# Substitutions in a minibinder against a GAF domain-containing protein

The target is a GAF domain-containing protein from a Gemmatimonadota bacterium.

Target sequence: MGMTRRSDQEKFDRFTELAARVLGVPILSVFLVGPRHGVVTSSAGLPAPLVLLLAHRFSRHVAASRRPLVIHDARAHPLGANTPAVQDGLVIAYAGVPLFDAGGGTLGTLCVMDTRPRVWTREQLERLYDVAWVLGHAVDWRAPRRPASEPRQWRRPAAGHGTPHPSQG

Starting binder: SFEEEYELEEALEEILNEDEAENPEEYYEYMRRRIRRQAYRTLFNPDLSDEDKREEIFLGLEMLLDAYERSQ

A model of the two together, with the target as the first chain:
């Protein structure tokens, strides 16, 4: 069988669409953390800009805590009480797991969502974790090209960006 | 160490390949472990470009999802 190489974006989009279908969830998204903010790299079920608007708070919490977040009904969850998308009924159920690189650094979050309350089964969460493990264990395969207005250097997502001192150290 | 992981991986493959995957859950676990081992091999393979590594990782993800679907 002849294989045609795909762009990174096409690979992500194929994955998110397949994963959402197989896992039986209406929305599945990959959220990657950057030096200053996160980026939704791929999303099935909703366009990436809408997912970023609706779910970035939950996904940033998962990446920062390095622990899964499982919410069957965000209207009854402390993180959801102050989230406009939840207050407007746009995101009600959420489950997210952290993405780590092989060195243990945080890449981001793999998450699933629904606009209705949903019981996330243990099996679904385990499969989500299994998928996240494989996705995150690649070597620097998502090294960004910087915009022309910034230095052309890859910066590792190492600890230290959230230092309490403004020295930027 | 890499050497210890390789030896463990080889031993696990021998055990699993003795036709232990007779039910869907055992099949899924076998495929999950195999795919995770392959991800490590991809990570440490100096002959693969970053693009080739990405291609192999996404292939592994598709295989993992297929294994789960079959386990249903």
């Amino acid at each position: 069988m002849g294989m045609t190489r795909r762009s990174d974006q096409e690979k992500f989009d194929r994955f998110t669409e397949l994963a959402a279908r197989v896992l039986g969830v209406p929305i599945l998204s990959v959220f990657l953390v950057g030096p200053r903010h996160g980026v939704v790299t791929s999303s099935a079920g909703l366009p990436a800009p809408l997912v970023l608007l609706l779910a970035h708070r939950f996904s940033r919490h998962v990446a920062a805590s390095r622990r899964p977040l499982v919410i069957h009904d965000a209207r009854a969850h402390p993180l959801g009480a102050n989230t406009p998308a939840v207050q407007d009924g746009l995101v009600i159920a959420y489950a997210g797991v952290p993405l780590f690189d092989a060195g243990g650094g945080t890449l981001g979050t793999l998450c699933v969502m629904d606009t209705r309350p949903r019981v996330w089964t243990r099996e679904q969460l385990e499969r989500l974790y299994d998928v996240a493990w494989v996705l995150g264990h690649a070597v620097d395969w998502r090294a960004p090209r910087r915009p022309a207005s910034e230095p052309r250097q890859w910066r590792r997502p190492a600890a230290g960006h959230g230092t309490p001192h403004p020295s930027q150290g | 160490s890499f050497e210890e992981e390789y030896e463990l991986e080889e031993a696990l493959e021998e055990i699993l390949n003795e036709d232990e995957a007779e039910n869907p859950e055992e099949y899924y676990e076998y495929m999950r472990r195999r795919i995770r081992r392959q991800a490590y091999r991809t990570l440490f393979n100096p002959d693969l470009s970053d693009e080739d590594k990405r291609e192999e990782i996404f292939l592994g993800l598709e295989m993992l999802l297929d294994a789960y679907e079959r386990s249903q």

All structures and binding outcomes here are computed, and none of these binders has been made or assayed.

## Variant 1: E25R and Y68I

With E25R and Y68I, the modelled interface improves greatly. Ile68 keeps the tyrosine's contacts with target Val22, Leu23 and Arg127, while position 25 has no stable partner before or after. A compact aliphatic side chain may suit this largely nonpolar patch, but the binder also shifts, and neither substitution can be credited alone. Both are carried forward.

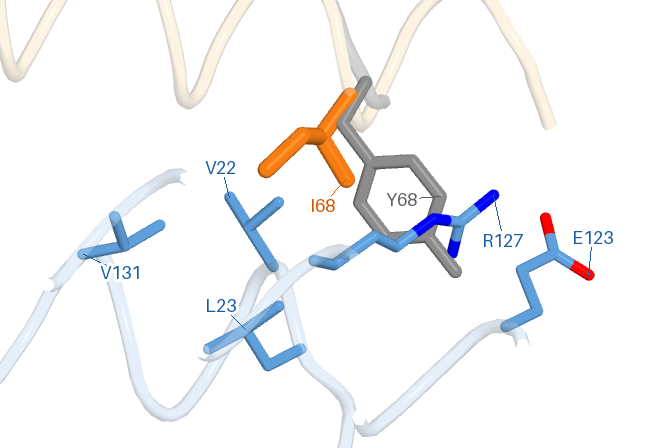
Y68I near target Val22, Leu23 and Arg127, with the old side chain gray, the new one orange and target residues blue. Throughout, dashed lines are the polar contacts of just the one model drawn; the description keeps to bonds found in a majority of the models.

## Variant 2: R36Q and L61F

The variant with R36Q and L61F is predicted to bind far worse than the best design so far and is dropped. Gln36 retains target Trp133 and adds Trp154. Phe61 keeps the leucine's partners, target Phe15, Val134 and Leu135, and reaches Ala138, but binder Glu55 loses its salt bridge to target Lys11. The ring may be too bulky here.

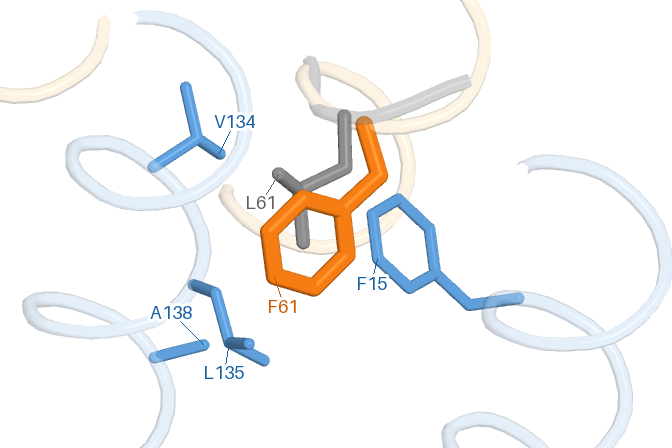
L61F among target Phe15, Val134, Leu135 and Ala138.

## Variant 3: T42I and L65E

T42I and L65E make the modelled interface deteriorate sharply, and neither is kept. The binder cannot be placed reliably, so its new contacts are unknown. Thr42 has no regular partner, whereas Leu65 rests against target Phe15, Leu18, Ala19 and Val22. Burying a carboxylate on that hydrophobic surface is the likelier cause.

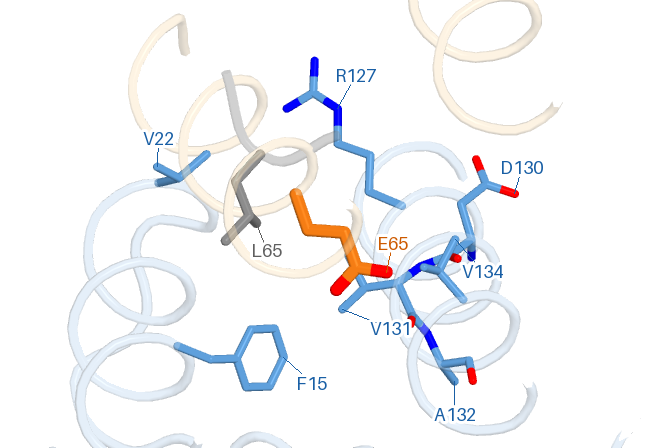
L65E overlaid on the earlier pose, near target Phe15 and Val22.

## Variant 4: A21V and F44L

Predicted binding is about the same with A21V and F44L, which are not retained. Loop position 21 engages the target in neither form. Leu44 only grazes target Pro144, where Phe44 has no lasting contact, so little changes at the interface.

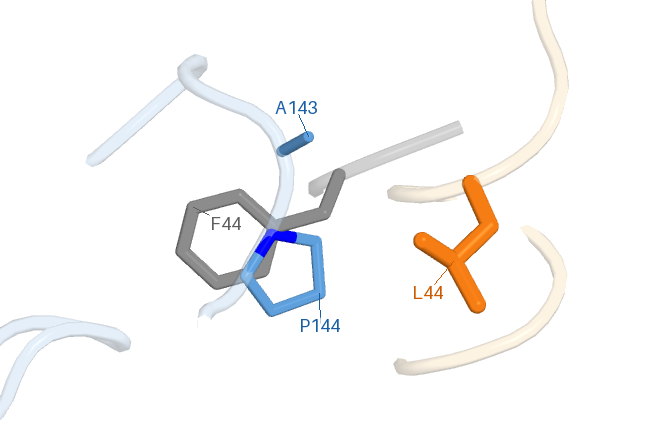
F44L beside target Ala143 and Pro144.

## Variant 5: Y28K and R54L

Carrying Y28K and R54L, the binder is predicted to bind much worse, and both are discarded. No dependable pose emerges. Lysine replaces the tyrosine that hydrogen-bonds to target Asp130, and leucine cannot reproduce the salt bridge from Arg54 to target Asp8. Arg54 also leans on target Trp141. Either substitution could be responsible.

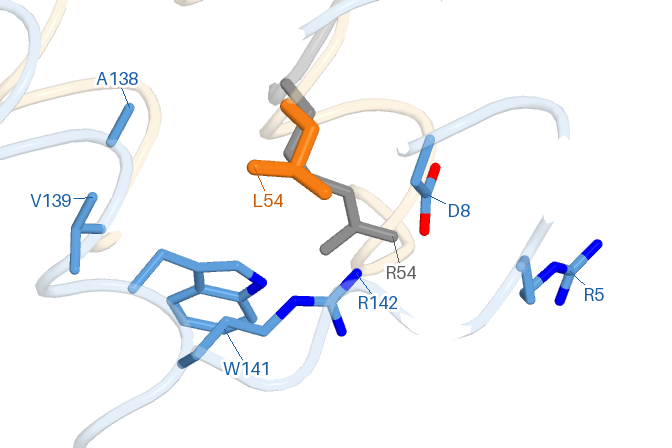
R54L near target Arg5, Asp8 and Trp141.

## Variant 6: A39V and F58W

The modelled interface improves with A39V and F58W. Ala39 just brushes target Trp133, while valine sits against both Trp133 and His137. Trp58 keeps target Lys11, Phe12 and Phe15, trading Trp141 for Leu135 and Ala138. As the binder moves, its Leu43 and Asp50 pick up target Trp141, and its Leu65 leaves target Val22.

The larger side chains plausibly fill the hydrophobic surface more completely, though their contributions cannot be separated. Both join E25R and Y68I in the best design so far.

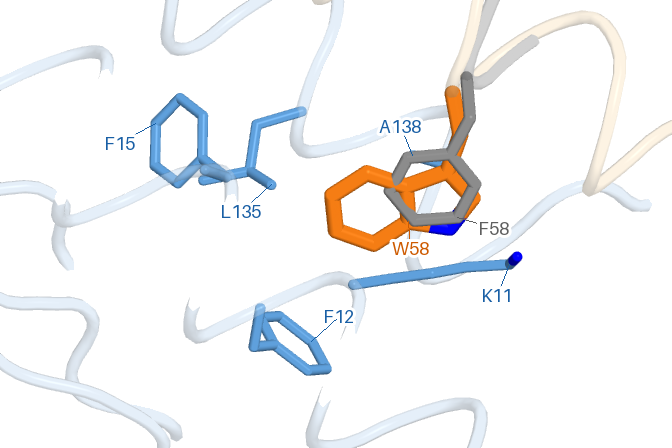
F58W among target Lys11, Phe12, Phe15, Leu135 and Ala138.

## Variant 7: E10I and R25H

E10I and R25H leave predicted binding essentially unchanged and are not adopted. Position 10 stays out of the interface. In the best design so far, Arg25 now forms a salt bridge with target Glu126; histidine loses it, suggesting that this pairing contributes little.

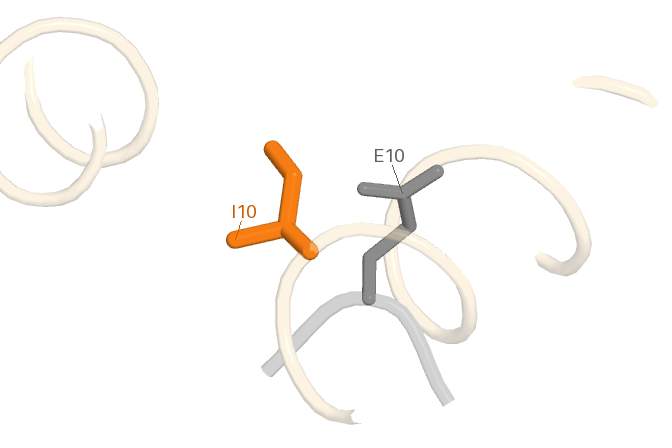
E10I, with no target residue close enough to draw.

## Variant 8: F44Y and L64I

With F44Y and L64I, the modelled interface holds level, so neither is kept. Position 44 retains target Pro144 and exchanges Arg146 for Ala143; position 64 retains target Val131 and exchanges Asp130 for Val134. Binder Trp58 loses target Phe15 and Leu135 but hydrogen-bonds to the Ala138 backbone. Gains and losses may cancel.

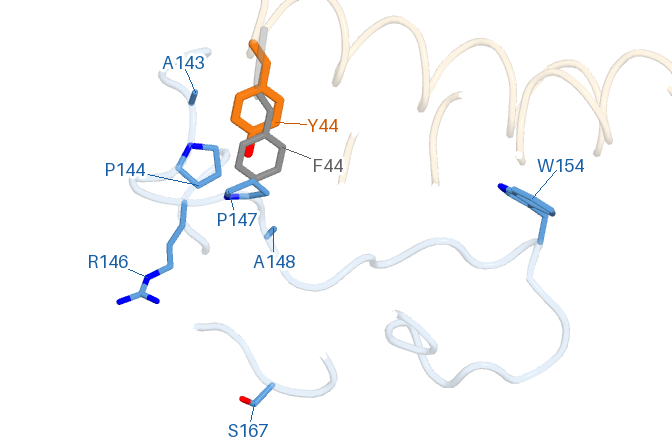
F44Y near target Ala143, Pro144 and Arg146.

## Variant 9: Y40F and R41M

Y40F and R41M make little difference to predicted binding and are set aside. Phe40 lies against target Trp133 as tyrosine does, so the hydroxyl appears dispensable. Met41 gives up only a glancing contact with target Trp154.

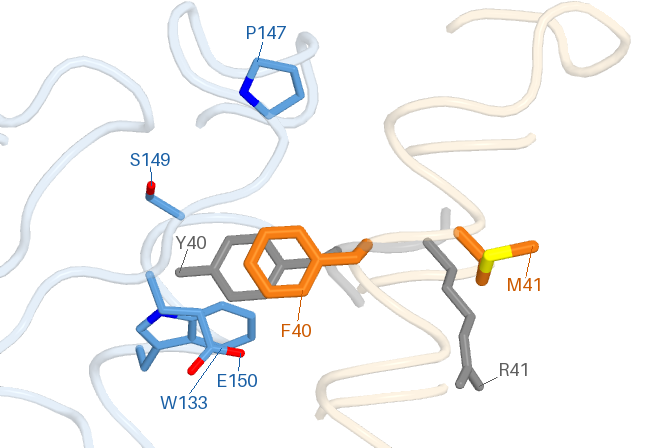
Y40F and R41M with target Trp133, Pro147, Ser149 and Glu150.

## Variant 10: R37K and R41E

The binder with R37K and R41E is predicted to bind about as well, and is not taken further. Neither residue at 37 has a consistent partner. Glu41 loses the arginine's faint touch on target Trp154, and even charge reversal seems tolerated at this edge.

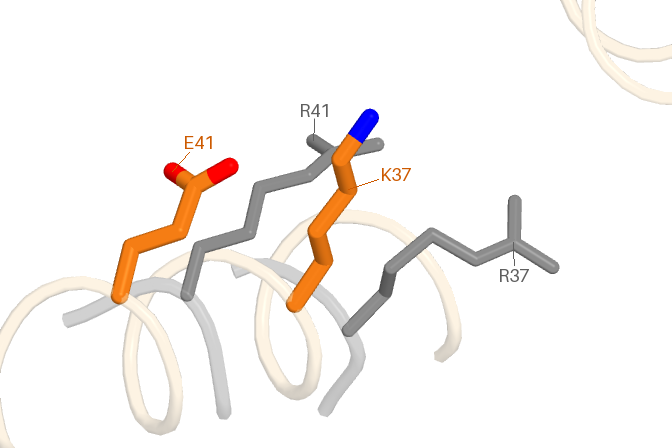
R37K and R41E, with no target residue near enough to show.

## Variant 11: R36N and L61F

The modelled interface deteriorates severely under R36N and L61F, and both are rejected. Asn36 still meets target Trp133 but loses the arginine's salt bridge to Asp130. Phe61 adds target Val131, yet binder Leu65 comes off target Phe15 and binder Glu62 loses its pairing with target Arg14. The ring may displace its neighbours, although the lost charge at 36 could also matter.

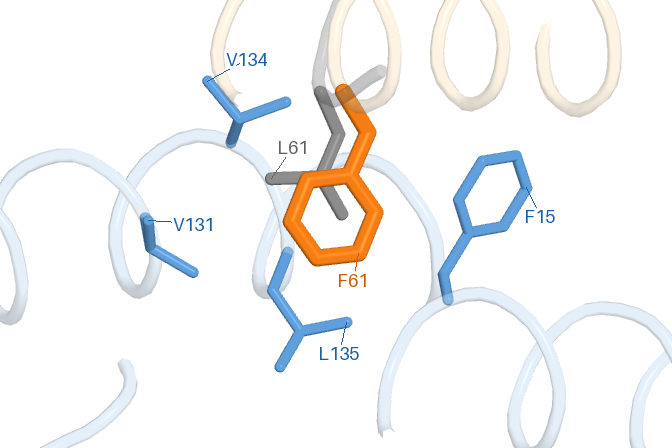
L61F among target Phe15, Val131, Val134 and Leu135.

## Variant 12: E3Y and P46F

Predicted binding hardly moves with E3Y and P46F, so neither is retained. Unlike glutamate, Tyr3 reaches target Pro164, but that residue lies near the chain's end and may be too mobile to offer much. Loop position 46 finds no partner either way.

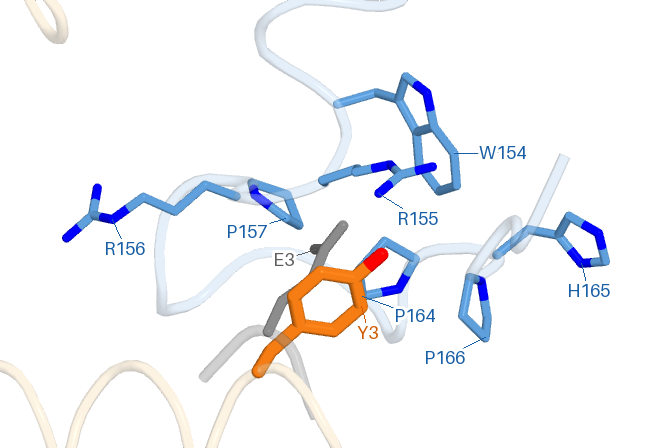
E3Y near target Pro164, His165 and Pro166.

## Variant 13: E10K and E69R

E10K and E69R yield a comparable modelled interface and are left behind. Position 10 remains unengaged. Arg69 stays against target Val22 while forfeiting the glutamate's salt bridge to Arg21, which suggests that this charge pair is optional.

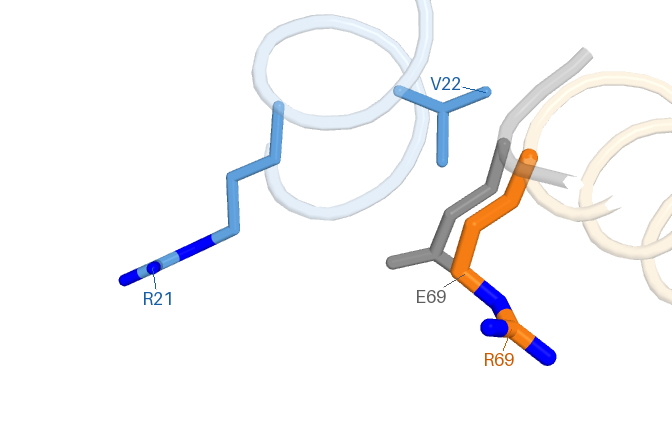
E69R beside target Arg21 and Val22.

## Variant 14: E3Q and E62D

No clear change in predicted binding follows E3Q and E62D, and neither is kept. Position 3 has no stable contact in either form. The shorter Asp62 loses the salt bridge to target Arg14 and merely skims Leu18. Competition from water may make that bridge worth little.

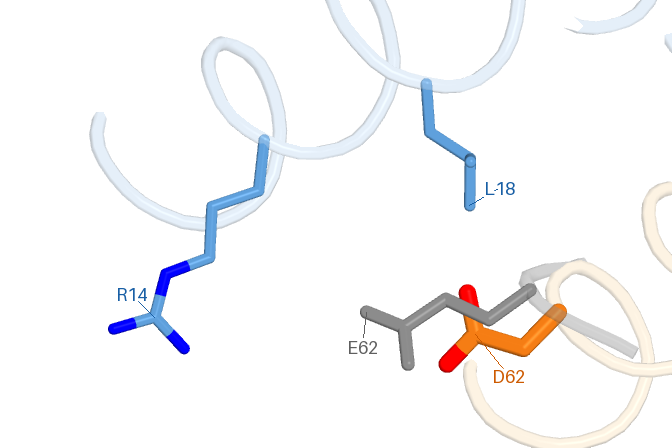
E62D beside target Arg14 and Leu18.

## Variant 15: Y40A and L61F

With Y40A and L61F, the variant is predicted to bind far worse and is dropped. Ala40 loses the ring contact with target Trp133. Phe61 again adds target Val131 while binder Leu65 loses target Phe15. Every variant containing L61F fares much worse, whatever accompanies it, which implicates the phenylalanine even though it is never tried alone.

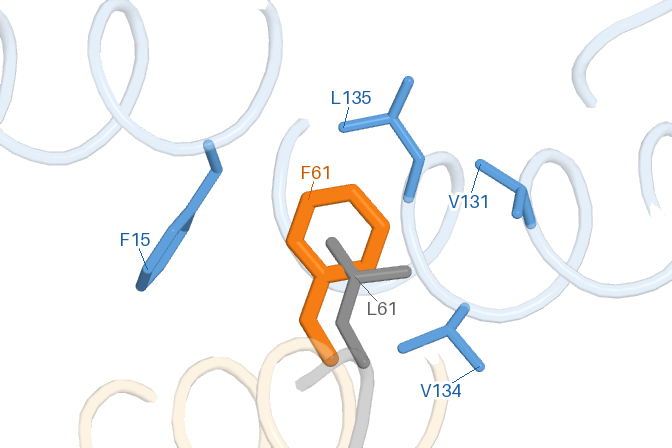
L61F with target Phe15, Val131, Val134 and Leu135.

## Variant 16: R41S and E62T

The modelled interface is about as good with R41S and E62T, which are not carried forward. Ser41 no longer brushes target Trp154, and Thr62 gives up the bridge to target Arg14. Position 62 apparently does not need a negative charge.

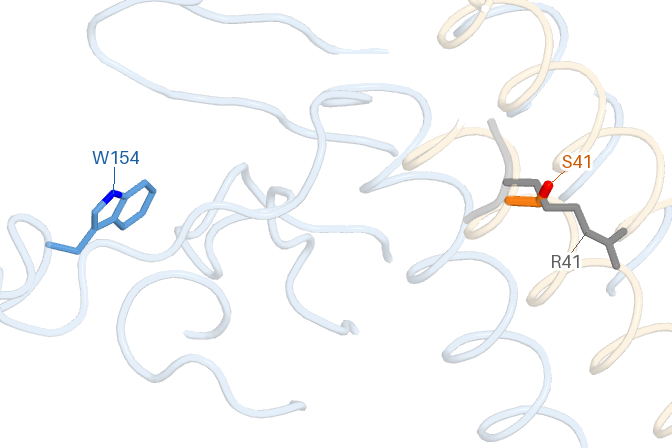
R41S near target Trp154.

## Variant 17: F2V and V39Y

F2V and V39Y worsen predicted binding, and both are discarded. Position 2 holds no target contact before or after. Tyr39 meets target Trp133 and His137 as valine does, but the binder shifts, its Ile57 losing target His137 and its Trp58 losing target Phe15. Tyrosine may overfill a space that accommodates alanine or valine, though an effect of F2V cannot be excluded.

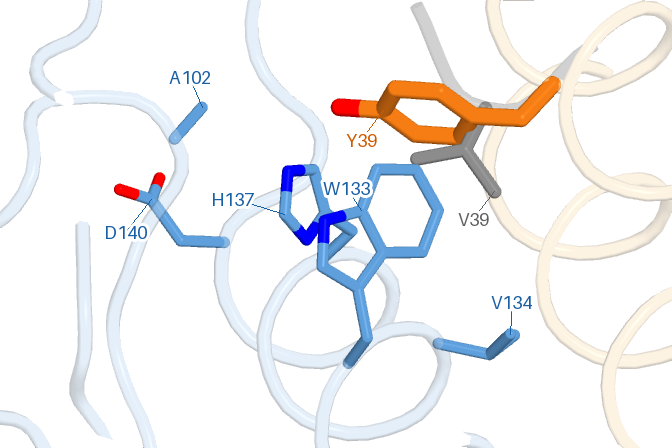
V39Y near target Trp133, Val134 and His137.

## Variant 18: E62G and L64M

After E62G and L64M, predicted binding stays roughly level, and neither is adopted. Gly62 removes the salt bridge to target Arg14, again without evident cost. Met64 covers target Asp130 and Val131 as leucine does, consistent with a site that accepts several medium-sized hydrophobic side chains.

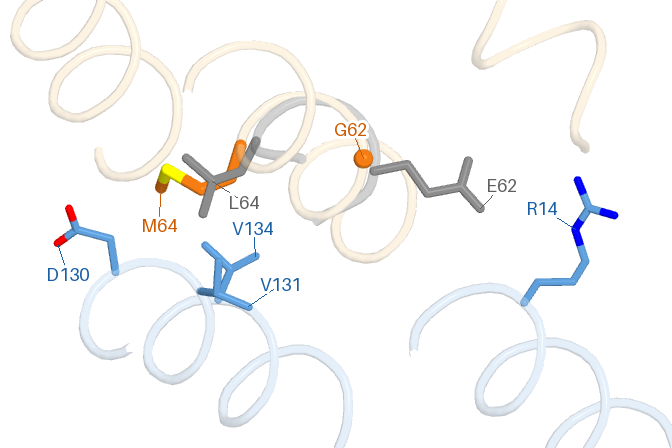
L64M and E62G with target Arg14, Asp130, Val131 and Val134.

## The design with E25R, A39V, F58W and Y68I

Variant 6 is the best overall. It is predicted to bind far better than the starting binder, and its interface is modelled with confidence.

Final sequence: SFEEEYELEEALEEILNEDEAENPREYYEYMRRRIRRQVYRTLFNPDLSDEDKREEIWLGLEMLLDAIERSQ

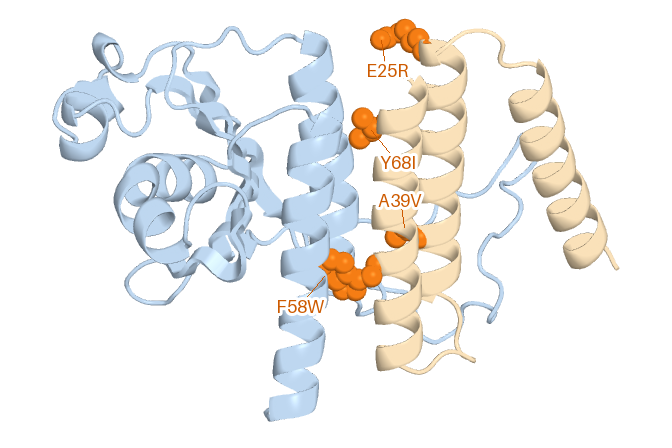
The final complex, with the target pale blue, the binder pale orange and the E25R, A39V, F58W and Y68I side chains as orange spheres.

## What this target wants from a binder

The predictions favor a hydrophobic stripe on the binder's third helix, made of Ile57, Trp58, Leu61, Leu64, Leu65 and Ile68, laid against the target helices bearing Phe15 and Val134. They lean toward a large aromatic at 58, leucine at 61 and 65, and a compact aliphatic at 68, while 64 accepts isoleucine or methionine. On the second helix, they favor valine at 39 and probably an aromatic ring at 40, both against target Trp133. Because substitutions come in pairs, these individual preferences are inferences.

Among polar contacts, binder Tyr28 and Arg36 at target Asp130, and binder Arg54 at target Asp8, look safest to preserve. The salt bridges from binder positions 25, 62 and 69 can each go with little predicted cost. The changes to avoid are phenylalanine at 61, a negative charge at 65, a bulky ring at 39, and Y28K combined with R54L.